Our target is an HMA domain-containing protein from Bacillota.

Here is its sequence, which may be one domain of the protein: MCECCTPKEHLGHLHVSGVSEADLEKLNEVVSSLPGVFRATLADHGESEAVVLFDKRVVSPERIREALAGKGYKVS

And here is the starting antibody Fv, numbered sequentially along each chain: VH: QVQLQQSAAELARPGASVKMSCKASGYTFTKYFMHWIKQRPGQGLEWIGYIDPKVGRKEYNQKFRDKTTLTADKSSSTAYMQLSSLTSEDSAVYYCARDDHEVLLLDYWGQGTLVTVSA VL: QAVVTQESALTTSPGETVTLTCRSSTGAGAGAMMANWVQEKPDHLFTGLIGGDDTRLPGVPARFSGSLIGDKAALTITGAQTEDEAIYFCALVVPQGWVFGGGTKLTVL

Every structure and binding effect we discuss comes from computation, not measurement.

We begin with heavy-chain F33P. Predicted outcome: a gain of affinity. In CDR-H1, Phe33 rests against Thr41 on a target strand, whereas proline only grazes the target's Arg39. Meanwhile, heavy-chain Asp52 gains a hydrogen bond to Thr41, so removing the bulky ring may let the neighbouring loop settle closer. This becomes the running best.

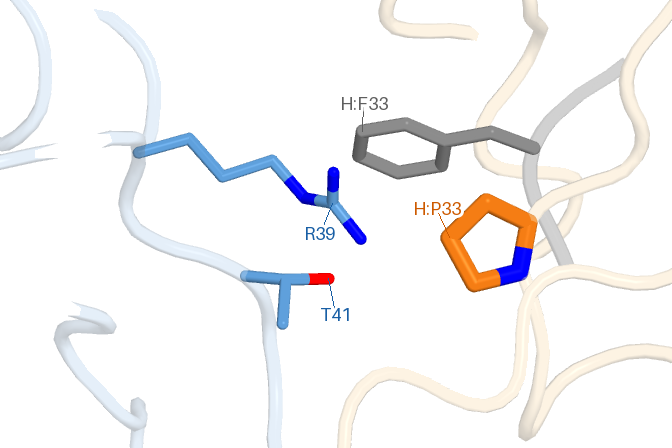
Heavy-chain F33P beside target Arg39 and Thr41, with the old side chain gray, the new one orange and target residues blue. Throughout, dashed lines are the polar contacts of just the one model drawn; the discussion ignores those that don't recur across predictions.

Next comes heavy-chain Y50D. Against the running best, it is predicted to leave a far poorer binder. Tyr50, in CDR-H2, lies against the target's Arg39. You might expect aspartate to pair with that arginine, but the variant has no reliable pose. Perhaps the broad ring supplies support that a short carboxylate cannot. We keep tyrosine.

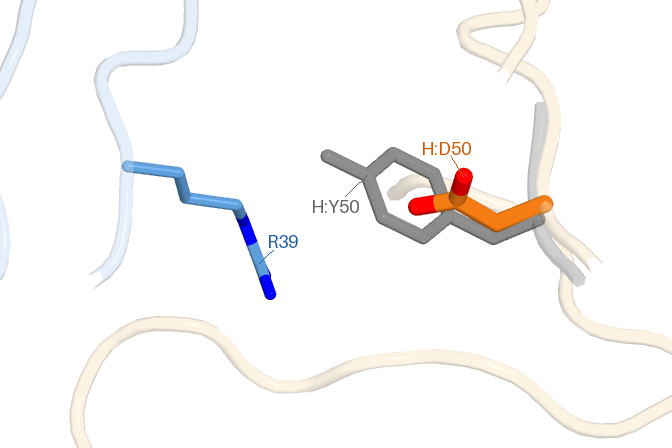
Heavy-chain Y50D, laid onto the earlier pose, with target Arg39.

Now take heavy-chain E102R. As far as binding goes, it is predicted to be detrimental. Glu102, in CDR-H3, forms a salt bridge with the target's Lys8 and hydrogen bonds with its His13. Arginine gives these up and merely brushes target Leu11. The pose shifts, and CDR-H2 loses contacts with target Leu24, Thr41 and Leu42. Reversing the charge beside a lysine is a plausible cause, and glutamate stays.

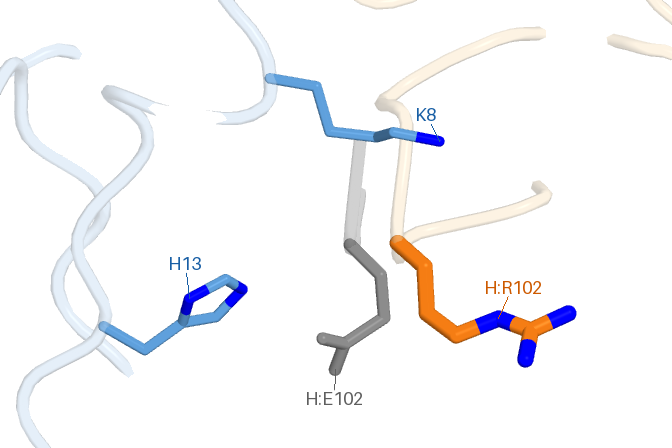
Heavy-chain E102R with target Lys8 and His13.

Step four combines heavy-chain K54S and R57A with light-chain D53E. Together they greatly decrease the predicted affinity. Beforehand, heavy-chain Lys54 touches target Leu42, and heavy-chain Arg57 lies along a target helix, contacting Leu24 and Asn28 and pairing with Glu25. Light-chain Asp53, in CDR-L2, hydrogen bonds to the target's His10 and pairs with the target's own Arg57. Afterwards, no placement is trustworthy. We cannot single out one mutation, and we keep none.

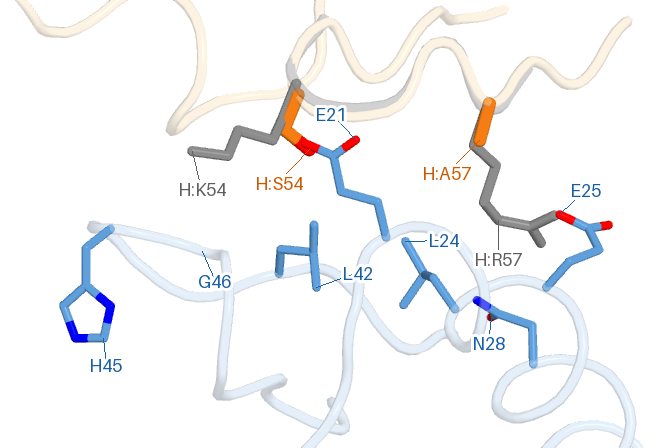
Heavy-chain R57A and K54S, laid onto the earlier pose, with target residues including Leu24, Glu25, Asn28 and Leu42.

After heavy-chain H101N, the binder is predicted to bind tighter. His101, in CDR-H3, simply leans on target Thr41. Asparagine keeps that contact and hydrogen bonds to both Thr41 and Arg39, as suits an amide that can donate and accept. Those bonds seem to outweigh two heavy-chain losses, Asp52's bond to Thr41 and Val55's contact with target Leu42. We carry Asn101 forward.

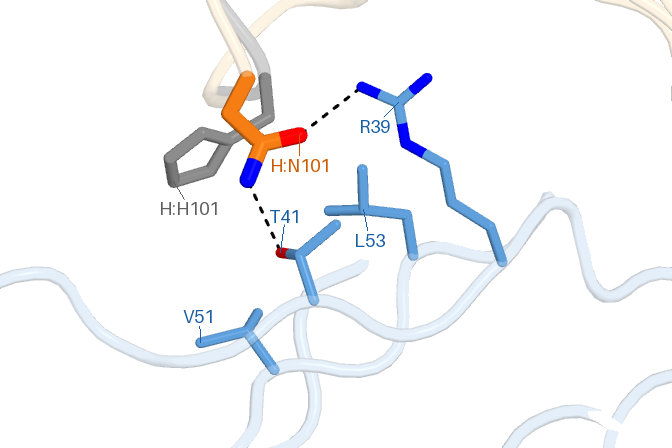
Heavy-chain H101N with target Arg39, Thr41, Val51 and Leu53.

Step six is heavy-chain R57Y. Predicted outcome: a large loss of affinity. Here the CDR-H2 arginine forms a salt bridge with target Glu25 and touches Asn28. Tyrosine is uncharged and more rigid, and these surroundings may not accommodate its ring, but without a dependable pose we cannot see why it fares so badly. The running best is unchanged.

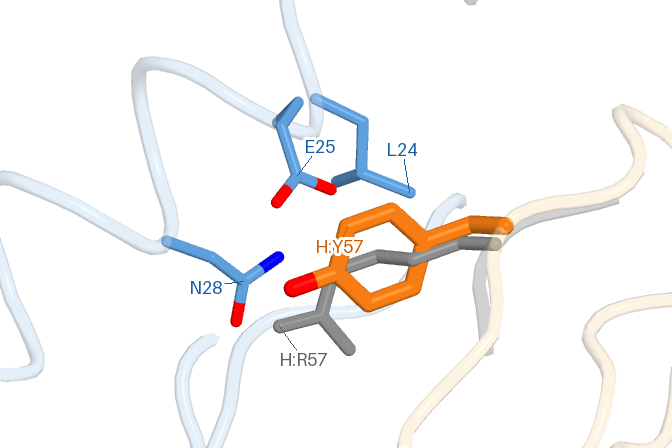
Heavy-chain R57Y, laid onto the earlier pose, with target Leu24, Glu25 and Asn28.

We turn to heavy-chain L104F, which is predicted to leave a poorer binder than the running best. From CDR-H3, Leu104 sits on a hydrophobic patch of the target's strands, made of Leu11, Phe38 and Leu53. Phenylalanine keeps all three and reaches Arg39. Heavy-chain Val103 and light-chain Pro95 also gain contacts, while light-chain Asp53 stops packing against target His10. The contacts don't explain the decline, though leucine may simply fit better. We retain it.

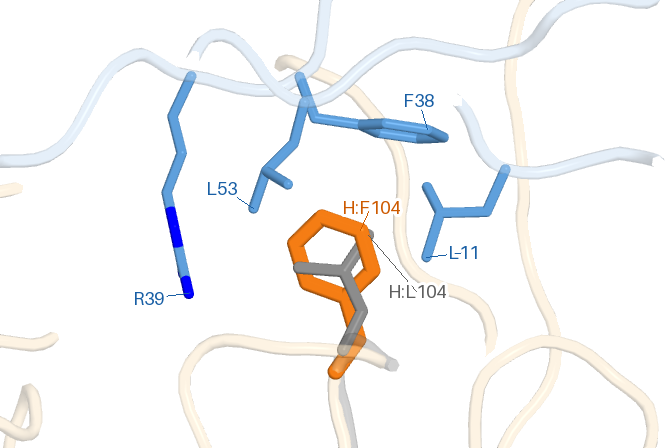
Heavy-chain L104F with target Leu11, Phe38, Arg39 and Leu53.

Step eight brings heavy-chain D52H and R57P together with light-chain P95L. For binding, the set is predicted to be strongly detrimental. Heavy-chain Asp52 only skims target Leu24, and Pro95, in CDR-L3, skims target Val37 and Phe38. Heavy-chain Arg57 holds target Glu25 and Asn28. The variant cannot be placed with confidence. Proline could distort CDR-H2, or either larger residue could crowd the interface. All three are dropped.

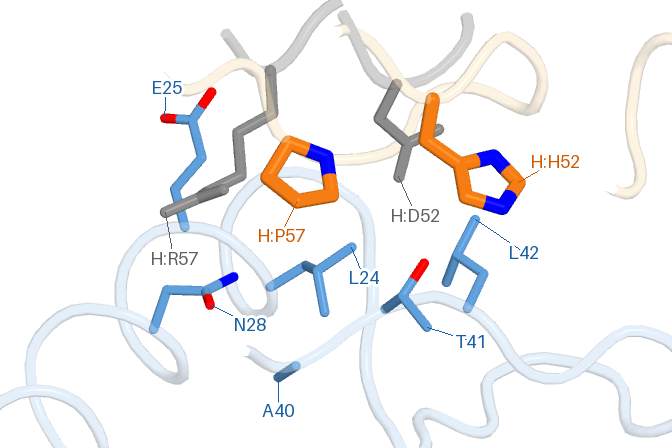
Heavy-chain R57P and D52H with target residues including Leu24, Glu25, Asn28 and Leu42.

Now consider heavy-chain K31S and V55A with light-chain A30G. These changes increase the binder's predicted affinity. In CDR-H1, Lys31 lies against the target's loop residue Asp44, which serine only brushes. In CDR-H2, alanine keeps valine's contacts with Glu21 and Leu24 on the target helix. In CDR-L1, glycine grazes target Val58 just as alanine does. Every side chain shrinks, which might ease crowding, but the contacts reveal no clear cause. All three enter the running best, sharing the credit.

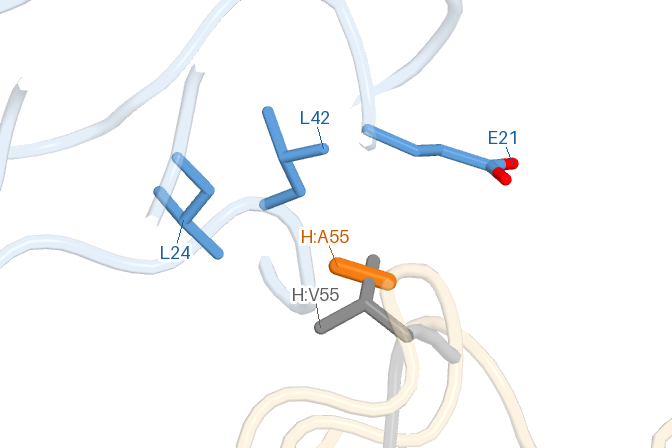
Heavy-chain V55A with target Glu21, Leu24 and Leu42.

After light-chain A32I, R56H and P95M, the binder is expected to bind far more loosely. Ala32, in CDR-L1, nestles against target Gly36 and Phe38. Light-chain Arg56 makes only glancing contact with target Glu3, as does Pro95 with target Val37 and Phe38. No convincing pose remains. Branched isoleucine may be too large for alanine's place, although this step cannot isolate that. We discard the set.

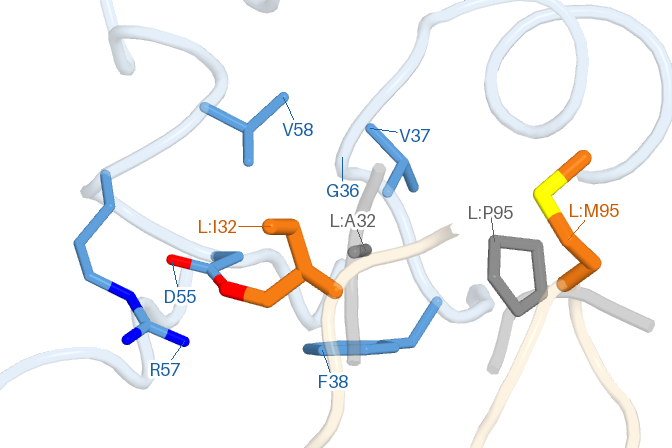
Light-chain A32I and P95M with target residues including Gly36, Val37, Phe38 and Asp55.

Step eleven is light-chain G31I, G52L and V93A. Predicted outcome: a large loss of affinity. Gly31, in CDR-L1, lies just within reach of target Asp55 and Val58, and Gly52, in CDR-L2, of target His10. Val93, in CDR-L3, presses on target Phe38. Again the variant's placement is uncertain. Replacing glycines can add crowding or strain a loop, and trimming valine removes hydrophobic surface, so any of them could contribute. None is kept.

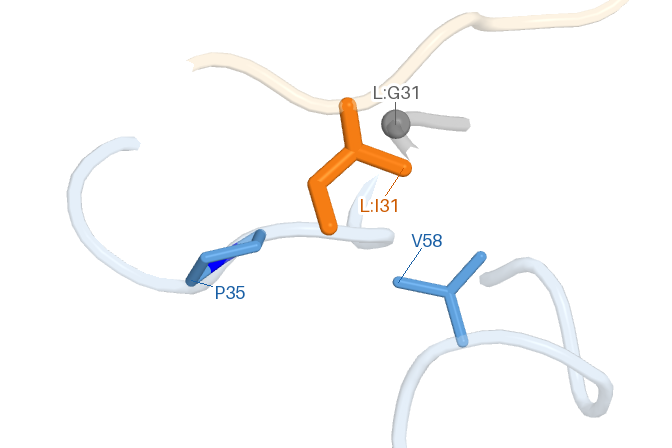
Light-chain G31I with target Pro35 and Val58.

Now we revisit heavy-chain R57Y. Against the current running best, it is predicted to leave a better binder. Tyrosine gives up arginine's salt bridge but keeps its packing along target Leu24, Glu25 and Asn28. Heavy-chain Pro33 and Asp52 and light-chain Ala32 gain contacts with target Thr41, Leu24 and Asp55, respectively.

Why does this differ from step six? The two backgrounds differ only by step nine's three mutations. Heavy-chain V55A, on the same loop and facing the same helix, may make room for the ring, though that is an inference. The salt bridge appears dispensable here, and we carry Tyr57 forward.

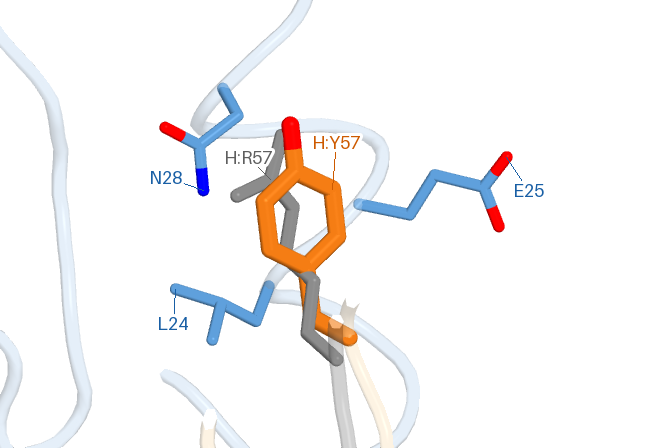
Heavy-chain R57Y with target Leu24, Glu25 and Asn28.

Next is heavy-chain N101D, which is predicted to be detrimental to binding. Aspartate keeps the hydrogen bond to target Thr41 and adds a backbone bond to His13, but loses the one to Arg39, despite its opposite charge. Heavy-chain Asp99 already pairs with that arginine, so a neutral amide may suit this spot better than another acid. Asparagine stays.

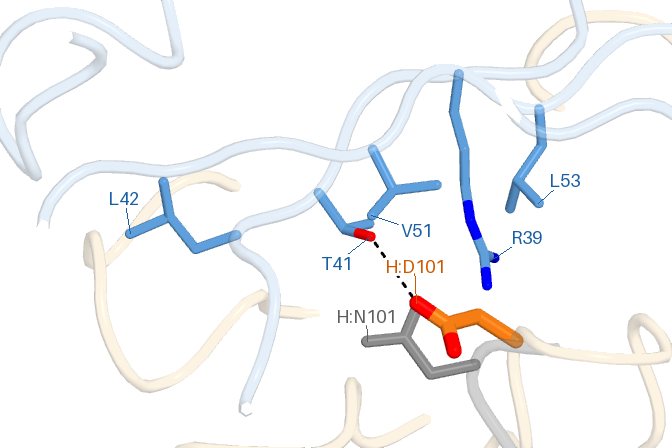
Heavy-chain N101D with target residues including Arg39 and Thr41.

Within the binder, light-chain A32S decreases the predicted affinity. Alanine fits against target Gly36, Phe38 and Asp55, and serine trades that packing for a hydrogen bond to Asp55. Light-chain Met33 loses its backbone bond to the same aspartate, and light-chain Pro95 loses its contact with Phe38. A hydroxyl seems poor compensation for a snug nonpolar fit, so we keep alanine.

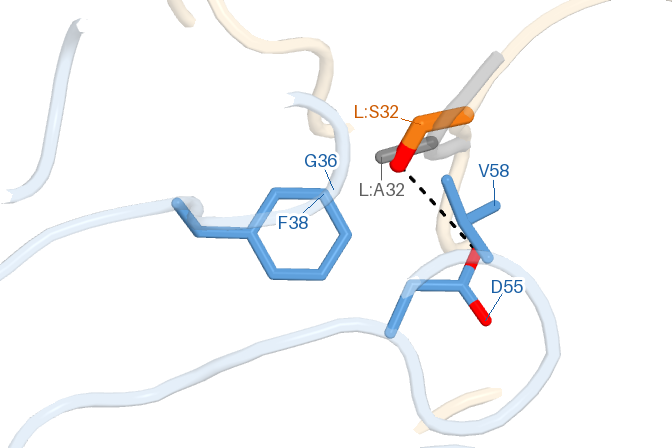
Light-chain A32S with target Gly36, Phe38, Asp55 and Val58.

After heavy-chain D99E, the binder is predicted to bind about as before. Either acid forms the salt bridge from CDR-H3 to target Arg39. Around it, heavy-chain contacts reshuffle. Tyr50 gains a hydrogen bond to Arg39 while Asn101 loses one, and Pro33 moves from target Thr41 to Ala43. Ser31 gains a backbone bond with target Asp44, and Ala55 lets go of target Leu42. The exchanges apparently balance, and Asp99 stays.

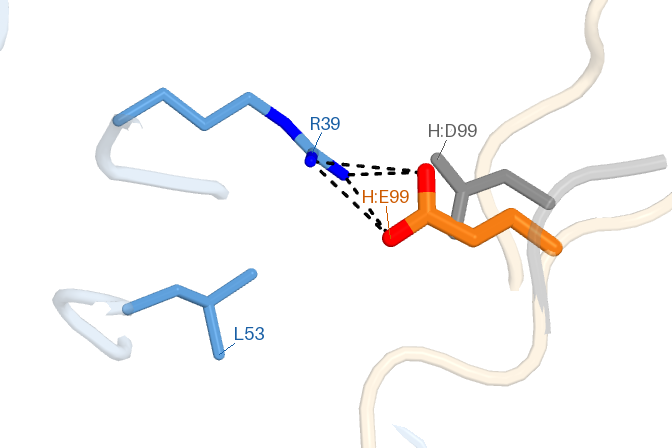
Heavy-chain D99E with target Arg39 and Leu53.

That leaves the design from step twelve as the overall best, carrying heavy-chain K31S, F33P, V55A, R57Y and H101N, and light-chain A30G. It is predicted to bind far better than the start, and its interface is modelled with confidence.

Here is its sequence: VH: QVQLQQSAAELARPGASVKMSCKASGYTFTSYPMHWIKQRPGQGLEWIGYIDPKAGYKEYNQKFRDKTTLTADKSSSTAYMQLSSLTSEDSAVYYCARDDNEVLLLDYWGQGTLVTVSA VL: QAVVTQESALTTSPGETVTLTCRSSTGAGGGAMMANWVQEKPDHLFTGLIGGDDTRLPGVPARFSGSLIGDKAALTITGAQTEDEAIYFCALVVPQGWVFGGGTKLTVL

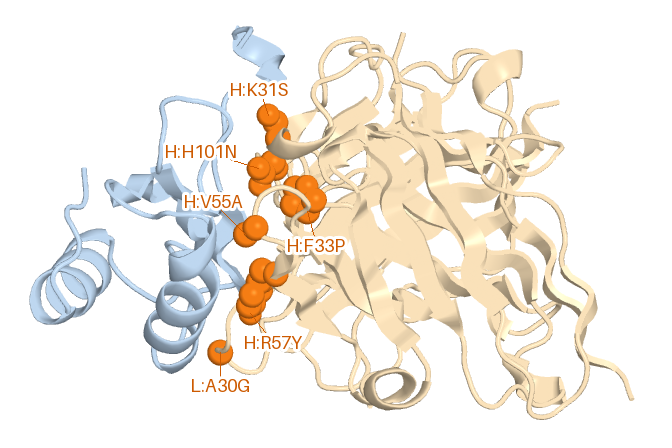
The final complex, with the target pale blue, the binder pale orange and side chains that differ from the start as orange spheres.

So what does this target want? On its hydrophobic patch around Leu11, Phe38 and Leu53, the predictions favor nonpolar side chains of modest size: heavy-chain Leu104 and light-chain Ala32, alongside light-chain Met34 and Val93. Around target Arg39 and Thr41, they favor an acid of either length at heavy-chain 99, a neutral amide at 101, tyrosine at 50 and compact proline at 33.

Along the target helix, they favor tyrosine at heavy-chain 57, but only in the background that includes small Ala55. At the polar edge, they favor keeping heavy-chain Glu102 by target His13, and the best design also retains light-chain Asp53 by target His10 and Arg57.

The predictions argue against arginine at heavy-chain 102, aspartate at 50 or 101, phenylalanine at 104 and serine at light-chain 32. More tentatively, since those mutations come only in groups, they discourage adding bulk where small light-chain loop residues approach the target.